The target was a DUF4219 domain-containing protein from Pentapetalae.

Target sequence, possibly a single domain: MATGNTQTTIPKLFKDNYDHWCIQMRALLGAQDAMDMVEDGYEESTSKQTEATMTDTRRKIIQSDRKKDCKAKSILYQGPDEATFEIIAPLKTSKEVWETLHKTYRGVDKVEGIRL

Starting nanobody, numbered sequentially along the chain: EVQLVESGGGLVQTGDSLRLSCAASGSSASKYSMAWFRQAPGKQRELVARVKPSGRTSYADFAKVRFTISRDTAKQTVYLQMSSLRPEDTAVYYCAVLGPLDIYWGQGTQVTVSS

Predicted complex (target, then binder):
């Protein structure tokens, strides 16, 4: 517990550093055993109703996956600015956040690459 | 509507190796994690190993060194290679698909490790 917040600086995400940010973020998430959750996701339930009817064994696995996912999301949330955070805040999973950031900045990168 | 059929169980001696196979049928098996669980008499069913659709694997602590899970996507088959077997590995081993609605189970295959 005492070591969790004394370590690395979370890289900040700007318009022109997306590729560099991804390299640094992959290393950080990997060091926290979180990159597999970000890349692969997990088998989430489709609704609260579905979760209420599944077995305890399945529910425990989903709950464990959610905990790992929340850790990954908490790290990912620290990079983006407020405008980008508004885009990713309603997304449920770290995989969706990661993929949406890619689409957002890859599309922006394409436009900026062409603009001049 | 996923059907899972385990094979490869049997009676072996301490120190032996054994390879379990699980053939999956049905349209959605490749979209989800597959896993091996085991259940010894009088104990709860426990996760042994998991392989995600990406191919990434994870293991329970007792399995990390001695067991290897793998998936052949073309054959829709998952394997559990077990090495250095011990009597405490004696259990029914179940193949599973970790779906969004629940777990789809196979019928299980018995592994018995004699001293």
């Amino acid at each position: 517990m005492a070591t969790g917040n004394t370590q690395t600086t979370i890289p900040k995400l700007f318009k022109d550093n997306y590729d560099h940010w991804c390299i640094q973020m992959r290393a950080l998430l990997g060091a926290q055993d979180a990159m597999d959750m970000v890349e692969d996701g997990y088998e989430e339930s489709t609704s609260k109703q579905t979760e209420a009817t599944m077995t305890d064994t399945r529910r425990k696995i989903i709950q464990s996956d959610r905990k790992k996912d929340c850790k990954a999301k908490s790290i990912l949330y620290q990079g983006p600015d407020e405008a980008t955070f508004e885009i990713i805040a309603p997304l449920k999973t770290s995989k969706e956040v990661w993929e949406t950031l890619h689409k957002t900045y890859r599309g922006v990168d394409k436009v900026e690459g062409i603009r001049l | 509507e996923v059907q899972l059929v385990e094979s490869g169980g049997g009676l072996v001696q301490t120190g032996d190796s054994l390879r379990l196979s699980c053939a999956a049928s049905g349209s959605s098996a490749s979209k989800y994690s597959m896993a091996w669980f085991r259940q010894a008499p009088g104990k709860q069913r426990e996760l042994v190993a998991r392989v995600k659709p990406s191919g990434r694997t994870s293991y329970a602590d007792f399995a990390k060194v001695r067991f290897t899970i793998s998936r052949d996507t073309a054959k829709q088959t998952v394997y559990l290679q077990m090495s250095s077997l011990r009597p405490e590995d004696t259990a029914v081993y179940y193949c599973a698909v970790l779906g969004p609605l629940d777990i789809y189970w196979g019928q299980g295959t018995q592994v018995t490790v004699s001293s």

Every structure and outcome described here was predicted by computer, and none was measured.

The first variant, R56Y with G99Q, ranked worse than the starting design. In the binder's CDR2, R56 had formed salt bridges with target E39 and D40. Tyrosine lay against target M35, D36 and E39 and hydrogen-bonded to E39, but offered no positive charge to this acidic patch. In CDR3, Q99 kept the backbone hydrogen bond to target R58, although binder D102 lost its hold on target M54 and T55. The missing charge was a plausible cause, but the mutations were not separated.

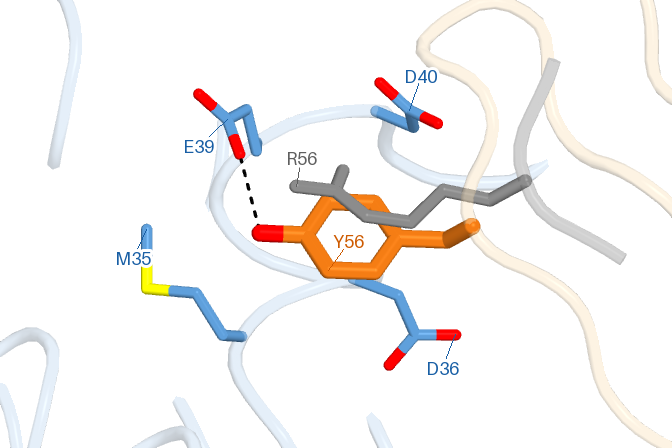
R56Y beside target M35, D36, E39 and D40, with the old side chain gray, the new one orange and target residues blue. These views use one predicted model apiece and draw its polar contacts as dashes; some don't hold up in repeat predictions, and the text doesn't count them.

L101M with D102S, both in CDR3, ranked far worse. Binder L101 had rested on target T50, while D102 had touched target M54 and hydrogen-bonded to T55. The variant could not be placed reliably on the target, leaving no new contacts to interpret.

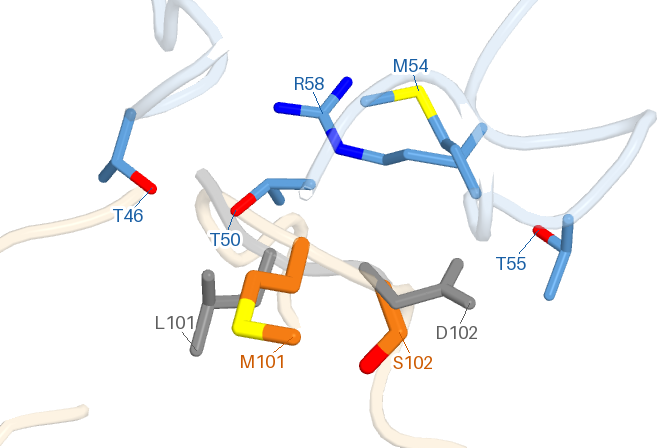
L101M and D102S near target T50, M54 and T55.

Another CDR3 pair, L98I and L101D, ranked better and became the best design so far. Isoleucine kept the leucine's contact with target I61 and also reached R58. Where L101 had only leaned on target T50, aspartate hydrogen-bonded to T50 and to the side chain and backbone of T46. A hydrogen-bond acceptor probably suited these threonines, though either mutation could have contributed. Binder P100 also gained a backbone bond to target R58, while D102 loosened its grip.

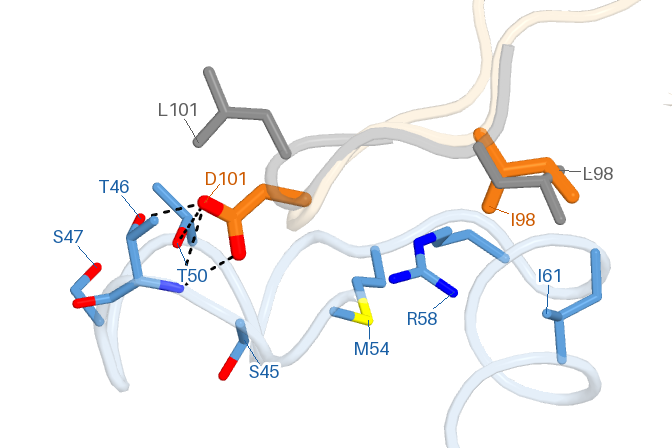
L98I and L101D among target T46, T50, R58 and I61.

Combining S33I in CDR1 with R50Y in CDR2 gave a far worse ranking. Binder S33 had hydrogen-bonded to target E43, and R50 had formed salt bridges with target E43 and D65. No dependable pose emerged, perhaps because both a hydroxyl and a positive charge facing these acids had been removed.

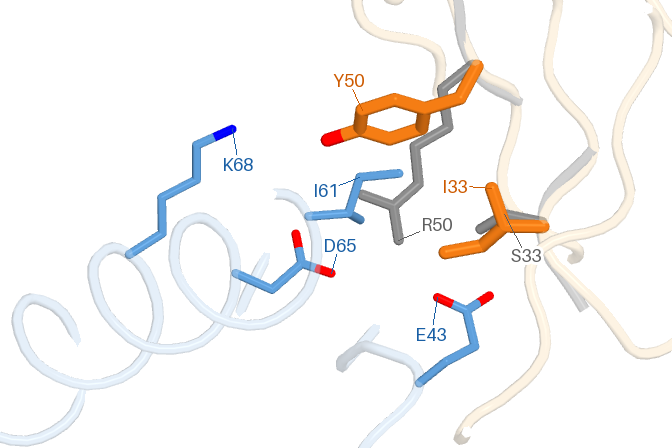
S33I and R50Y, laid onto the earlier design's pose, near target E43 and D65.

R56I alone ranked worse. In the best design so far, the arginine paired with target D36, E39 and D40, whereas isoleucine merely touched D36. This single change suggested that the acidic patch favored a long, positively charged partner.

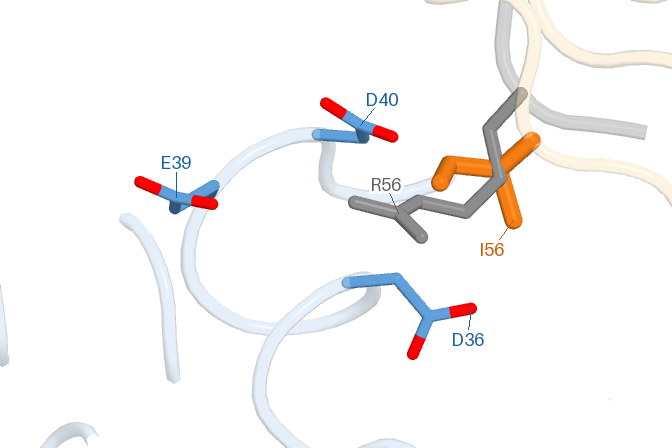
R56I facing target D36, E39 and D40.

The conservative mutation R50K also ranked worse. Lysine kept the salt bridge to target D65 but lost the one to E43. Charge alone was apparently not enough, and arginine's broader guanidinium group probably fitted better between these acids.

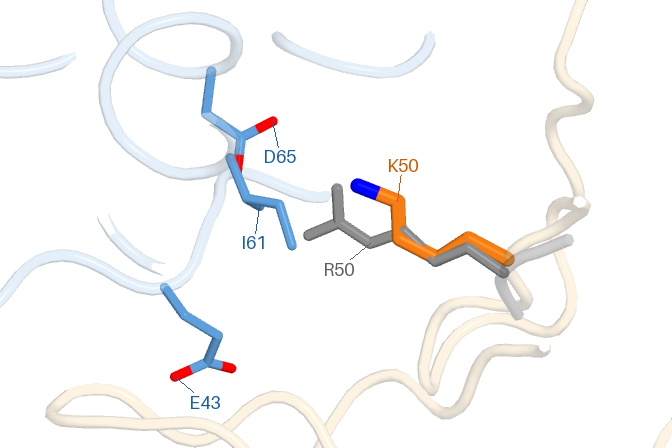
R50K near target E43, I61 and D65.

D102Y left the ranking about the same and was not kept. By this point the binder's aspartate only grazed target T55 and R58, and tyrosine made no lasting contact, so there seemed to be little to lose.

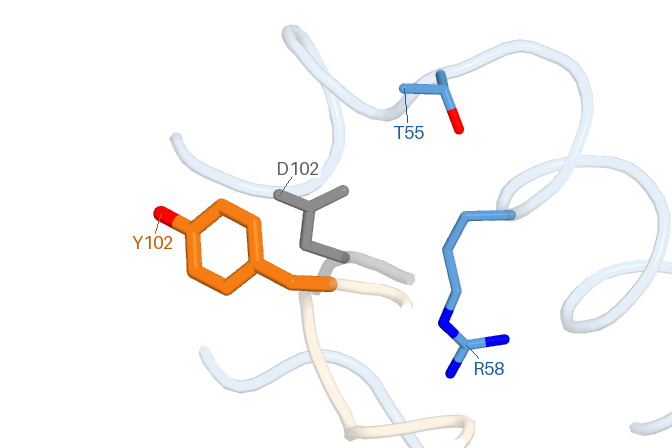
D102Y near target T55 and R58.

With Y32R and S33V in CDR1, the design ranked worse. Binder Y32 had lain against target E43, but arginine found no stable partner despite its complementary charge. Valine, lacking serine's hydroxyl, only brushed E43, and the hydrogen bonds there vanished. Binder R50 also lost its salt bridge to E43, and I98 its contact with target I61, so the disturbance seemed to spread beyond the loop.

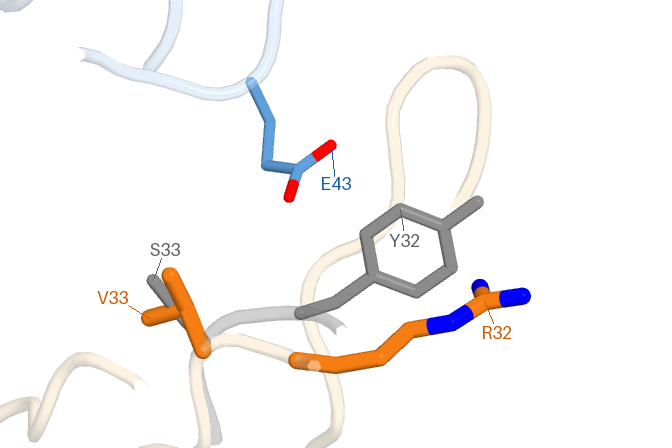
Y32R and S33V beside target E43.

K52F, together with the reversion I98L, ranked worse. In CDR2, K52 had packed against target D40 and hydrogen-bonded to the backbone of G41, which phenylalanine scarcely reached. L98 kept target I61 but lost R58. A bulky ring may have fitted poorly beside this polar surface, or the reversion may have carried the cost.

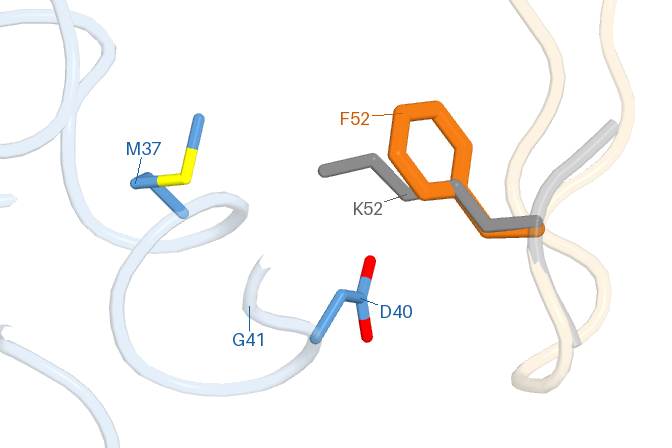
K52F near target D40 and G41.

D102N made no appreciable difference to the ranking and was set aside. Asparagine only skimmed target R58, much as aspartate had skimmed T55 and R58. The negative charge at this binder position appeared dispensable.

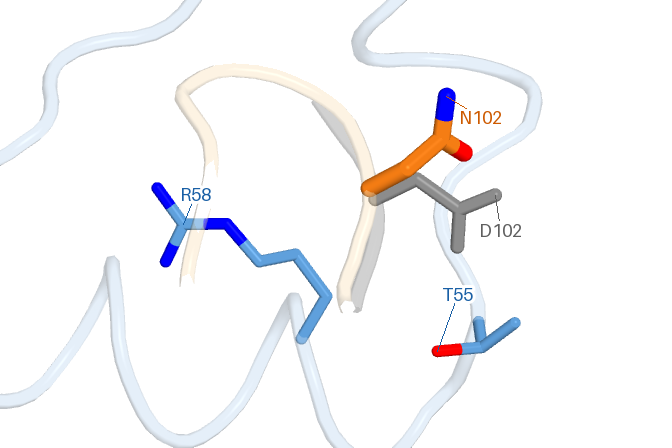
D102N near target T55 and R58.

The variant carrying S33R and R56K ranked far worse. Binder R33 formed salt bridges with target E43 and D65, but R50 lost those same partners, and the new arginine sat close to the positive target R58. K56 touched target D36 without any of arginine's salt bridges. The added charge seemed to displace an existing interaction, while lysine substituted poorly at the acidic patch.

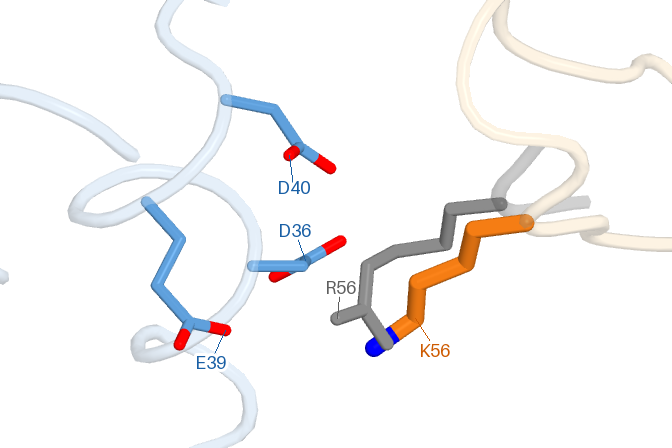
R56K facing target D36, E39 and D40.

Y32L with G99H ranked about level with the best design so far, which stayed in place. Leucine had less contact with target E43 than tyrosine had, and H99 preserved the backbone bond to target R58. Binder I98 and P100 gained contact with E43, while I98 lost target R58 and D101 lost its hydrogen bond to target T50. These shifts may have cancelled out.

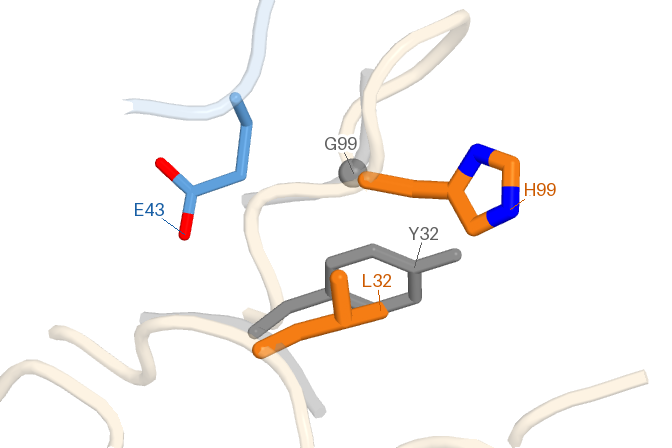
Y32L and G99H beside target E43.

Pairing R50K with P100E produced a far worse ranking and no trustworthy pose. In CDR3, P100 had rested on target T46 and bonded through its backbone to R58. Since R50K alone had cost less, glutamate probably added to the damage, perhaps by loosening the loop or bringing negative charge near target E43 and E44.

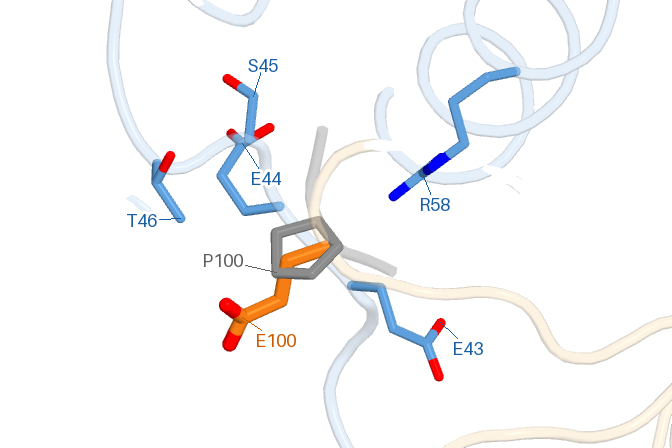
P100E near target E43, E44, T46 and R58.

Y32S and R50F together ranked far worse, again without a reliable pose. Serine removed the ring that had lain on target E43, and phenylalanine could not form salt bridges with E43 or D65. Because binder position 32 had tolerated leucine, the loss of R50 was the likelier cause.

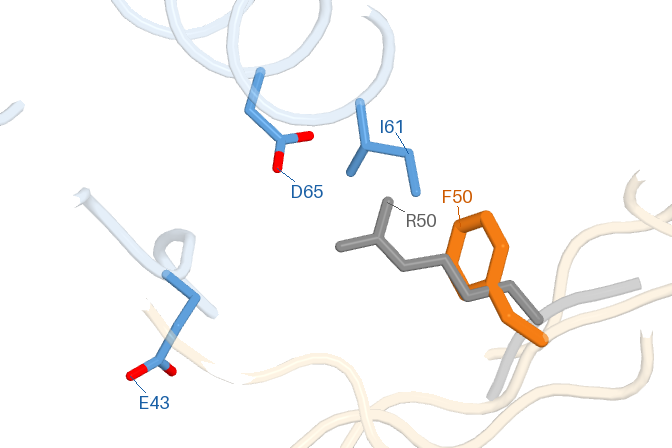
R50F near target E43, I61 and D65.

For R50L with D101N, the ranking was likewise far worse. Asparagine reproduced the aspartate's contacts with target T46 and T50, but leucine had no lasting contact with the target. Binder S33 also let go of target E43, and framework F37 of target I61. This pattern again pointed toward position 50.

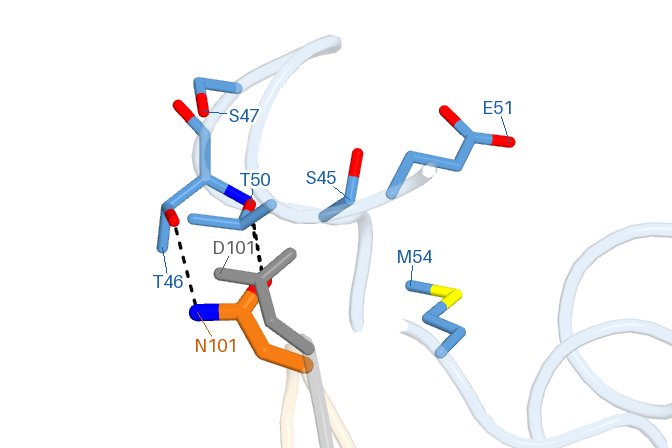
D101N near target T46 and T50.

G99V ranked better and was carried forward. Valine made the same backbone bond to target R58 as glycine, so the contacts did not explain the gain. A branched residue may have steadied CDR3 by restricting its backbone.

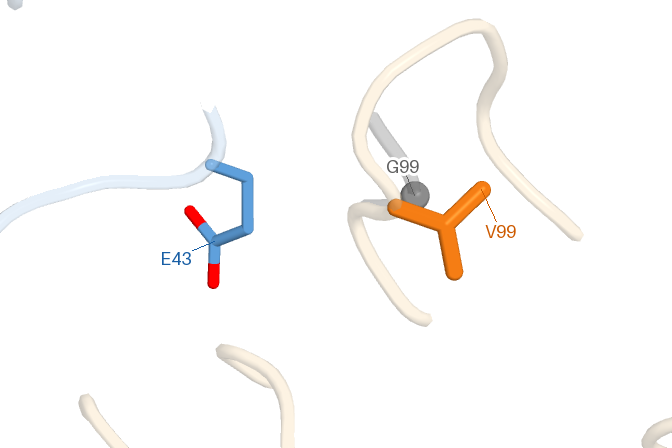
G99V near target E43.

Added to that design, K52G and D102Y ranked better and were kept. Glycine gave up the lysine's bond to target G41 and hardly touched D40, but neighboring binder P53 now packed against D40, S54 gained a backbone bond to it, and R56 reached target M35. Removing the side chain may have let CDR2 settle closer. Y102 made a backbone bond to target R58, which aspartate had only grazed. Binder S33 and R50 both lost their bonds to target E43, so these were evidently not essential in this arrangement. D102Y had been neutral earlier, but before G99V, so neither mutation could take sole credit.

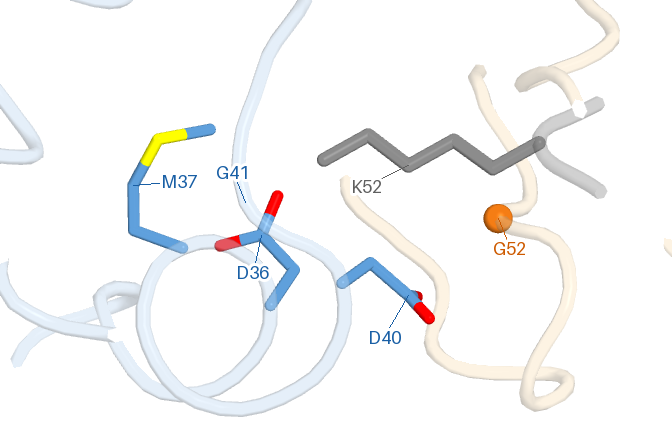
K52G near target D36, D40 and G41.

This was the best design overall. It carried K52G, L98I, G99V, L101D and D102Y, had a confidently predicted interface, and ranked far better than the start.

Final sequence: EVQLVESGGGLVQTGDSLRLSCAASGSSASKYSMAWFRQAPGKQRELVARVGPSGRTSYADFAKVRFTISRDTAKQTVYLQMSSLRPEDTAVYYCAVIVPDYIYWGQGTQVTVSS

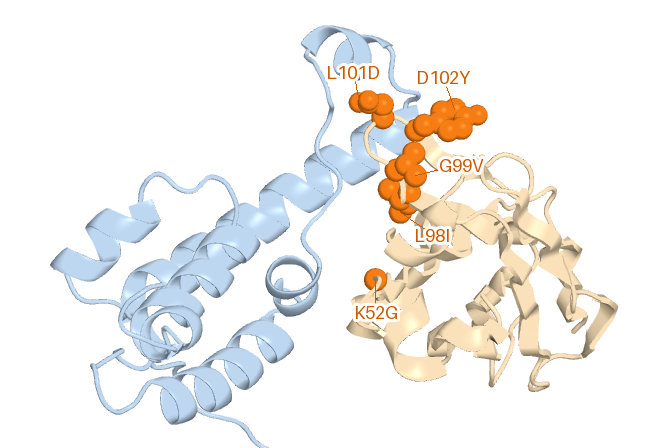
The final complex, with the target pale blue, the binder pale orange and side chains that differ from the start as orange spheres.

The predictions favored a binder that met this target's acidic helical surfaces with arginines: R50 against target D65, and R56 against the patch of D36, E39 and D40. Every variant that replaced either one ranked worse, even with lysine. Nearby, the preferred CDR2 had glycine at 52, letting P53 and S54 sit against target D40.

In CDR3, the predictions favored branched hydrophobic residues at 98 and 99, proline at 100, and a small hydrogen-bond acceptor at 101 for target T46 and T50. Target R58 was held by backbone bonds from binder positions 99 and 102, while binder F37, L47, I98, I103 and W105 covered the stretch formed by target T57, R58 and I61. Position 102 tolerated varied side chains once D101 was present.

The changes to avoid, judging partly from paired mutations, were uncharged residues at binder positions 50 and 56, arginine or branched hydrophobic residues in place of S33, a bulky ring at 52, and an acid at 100.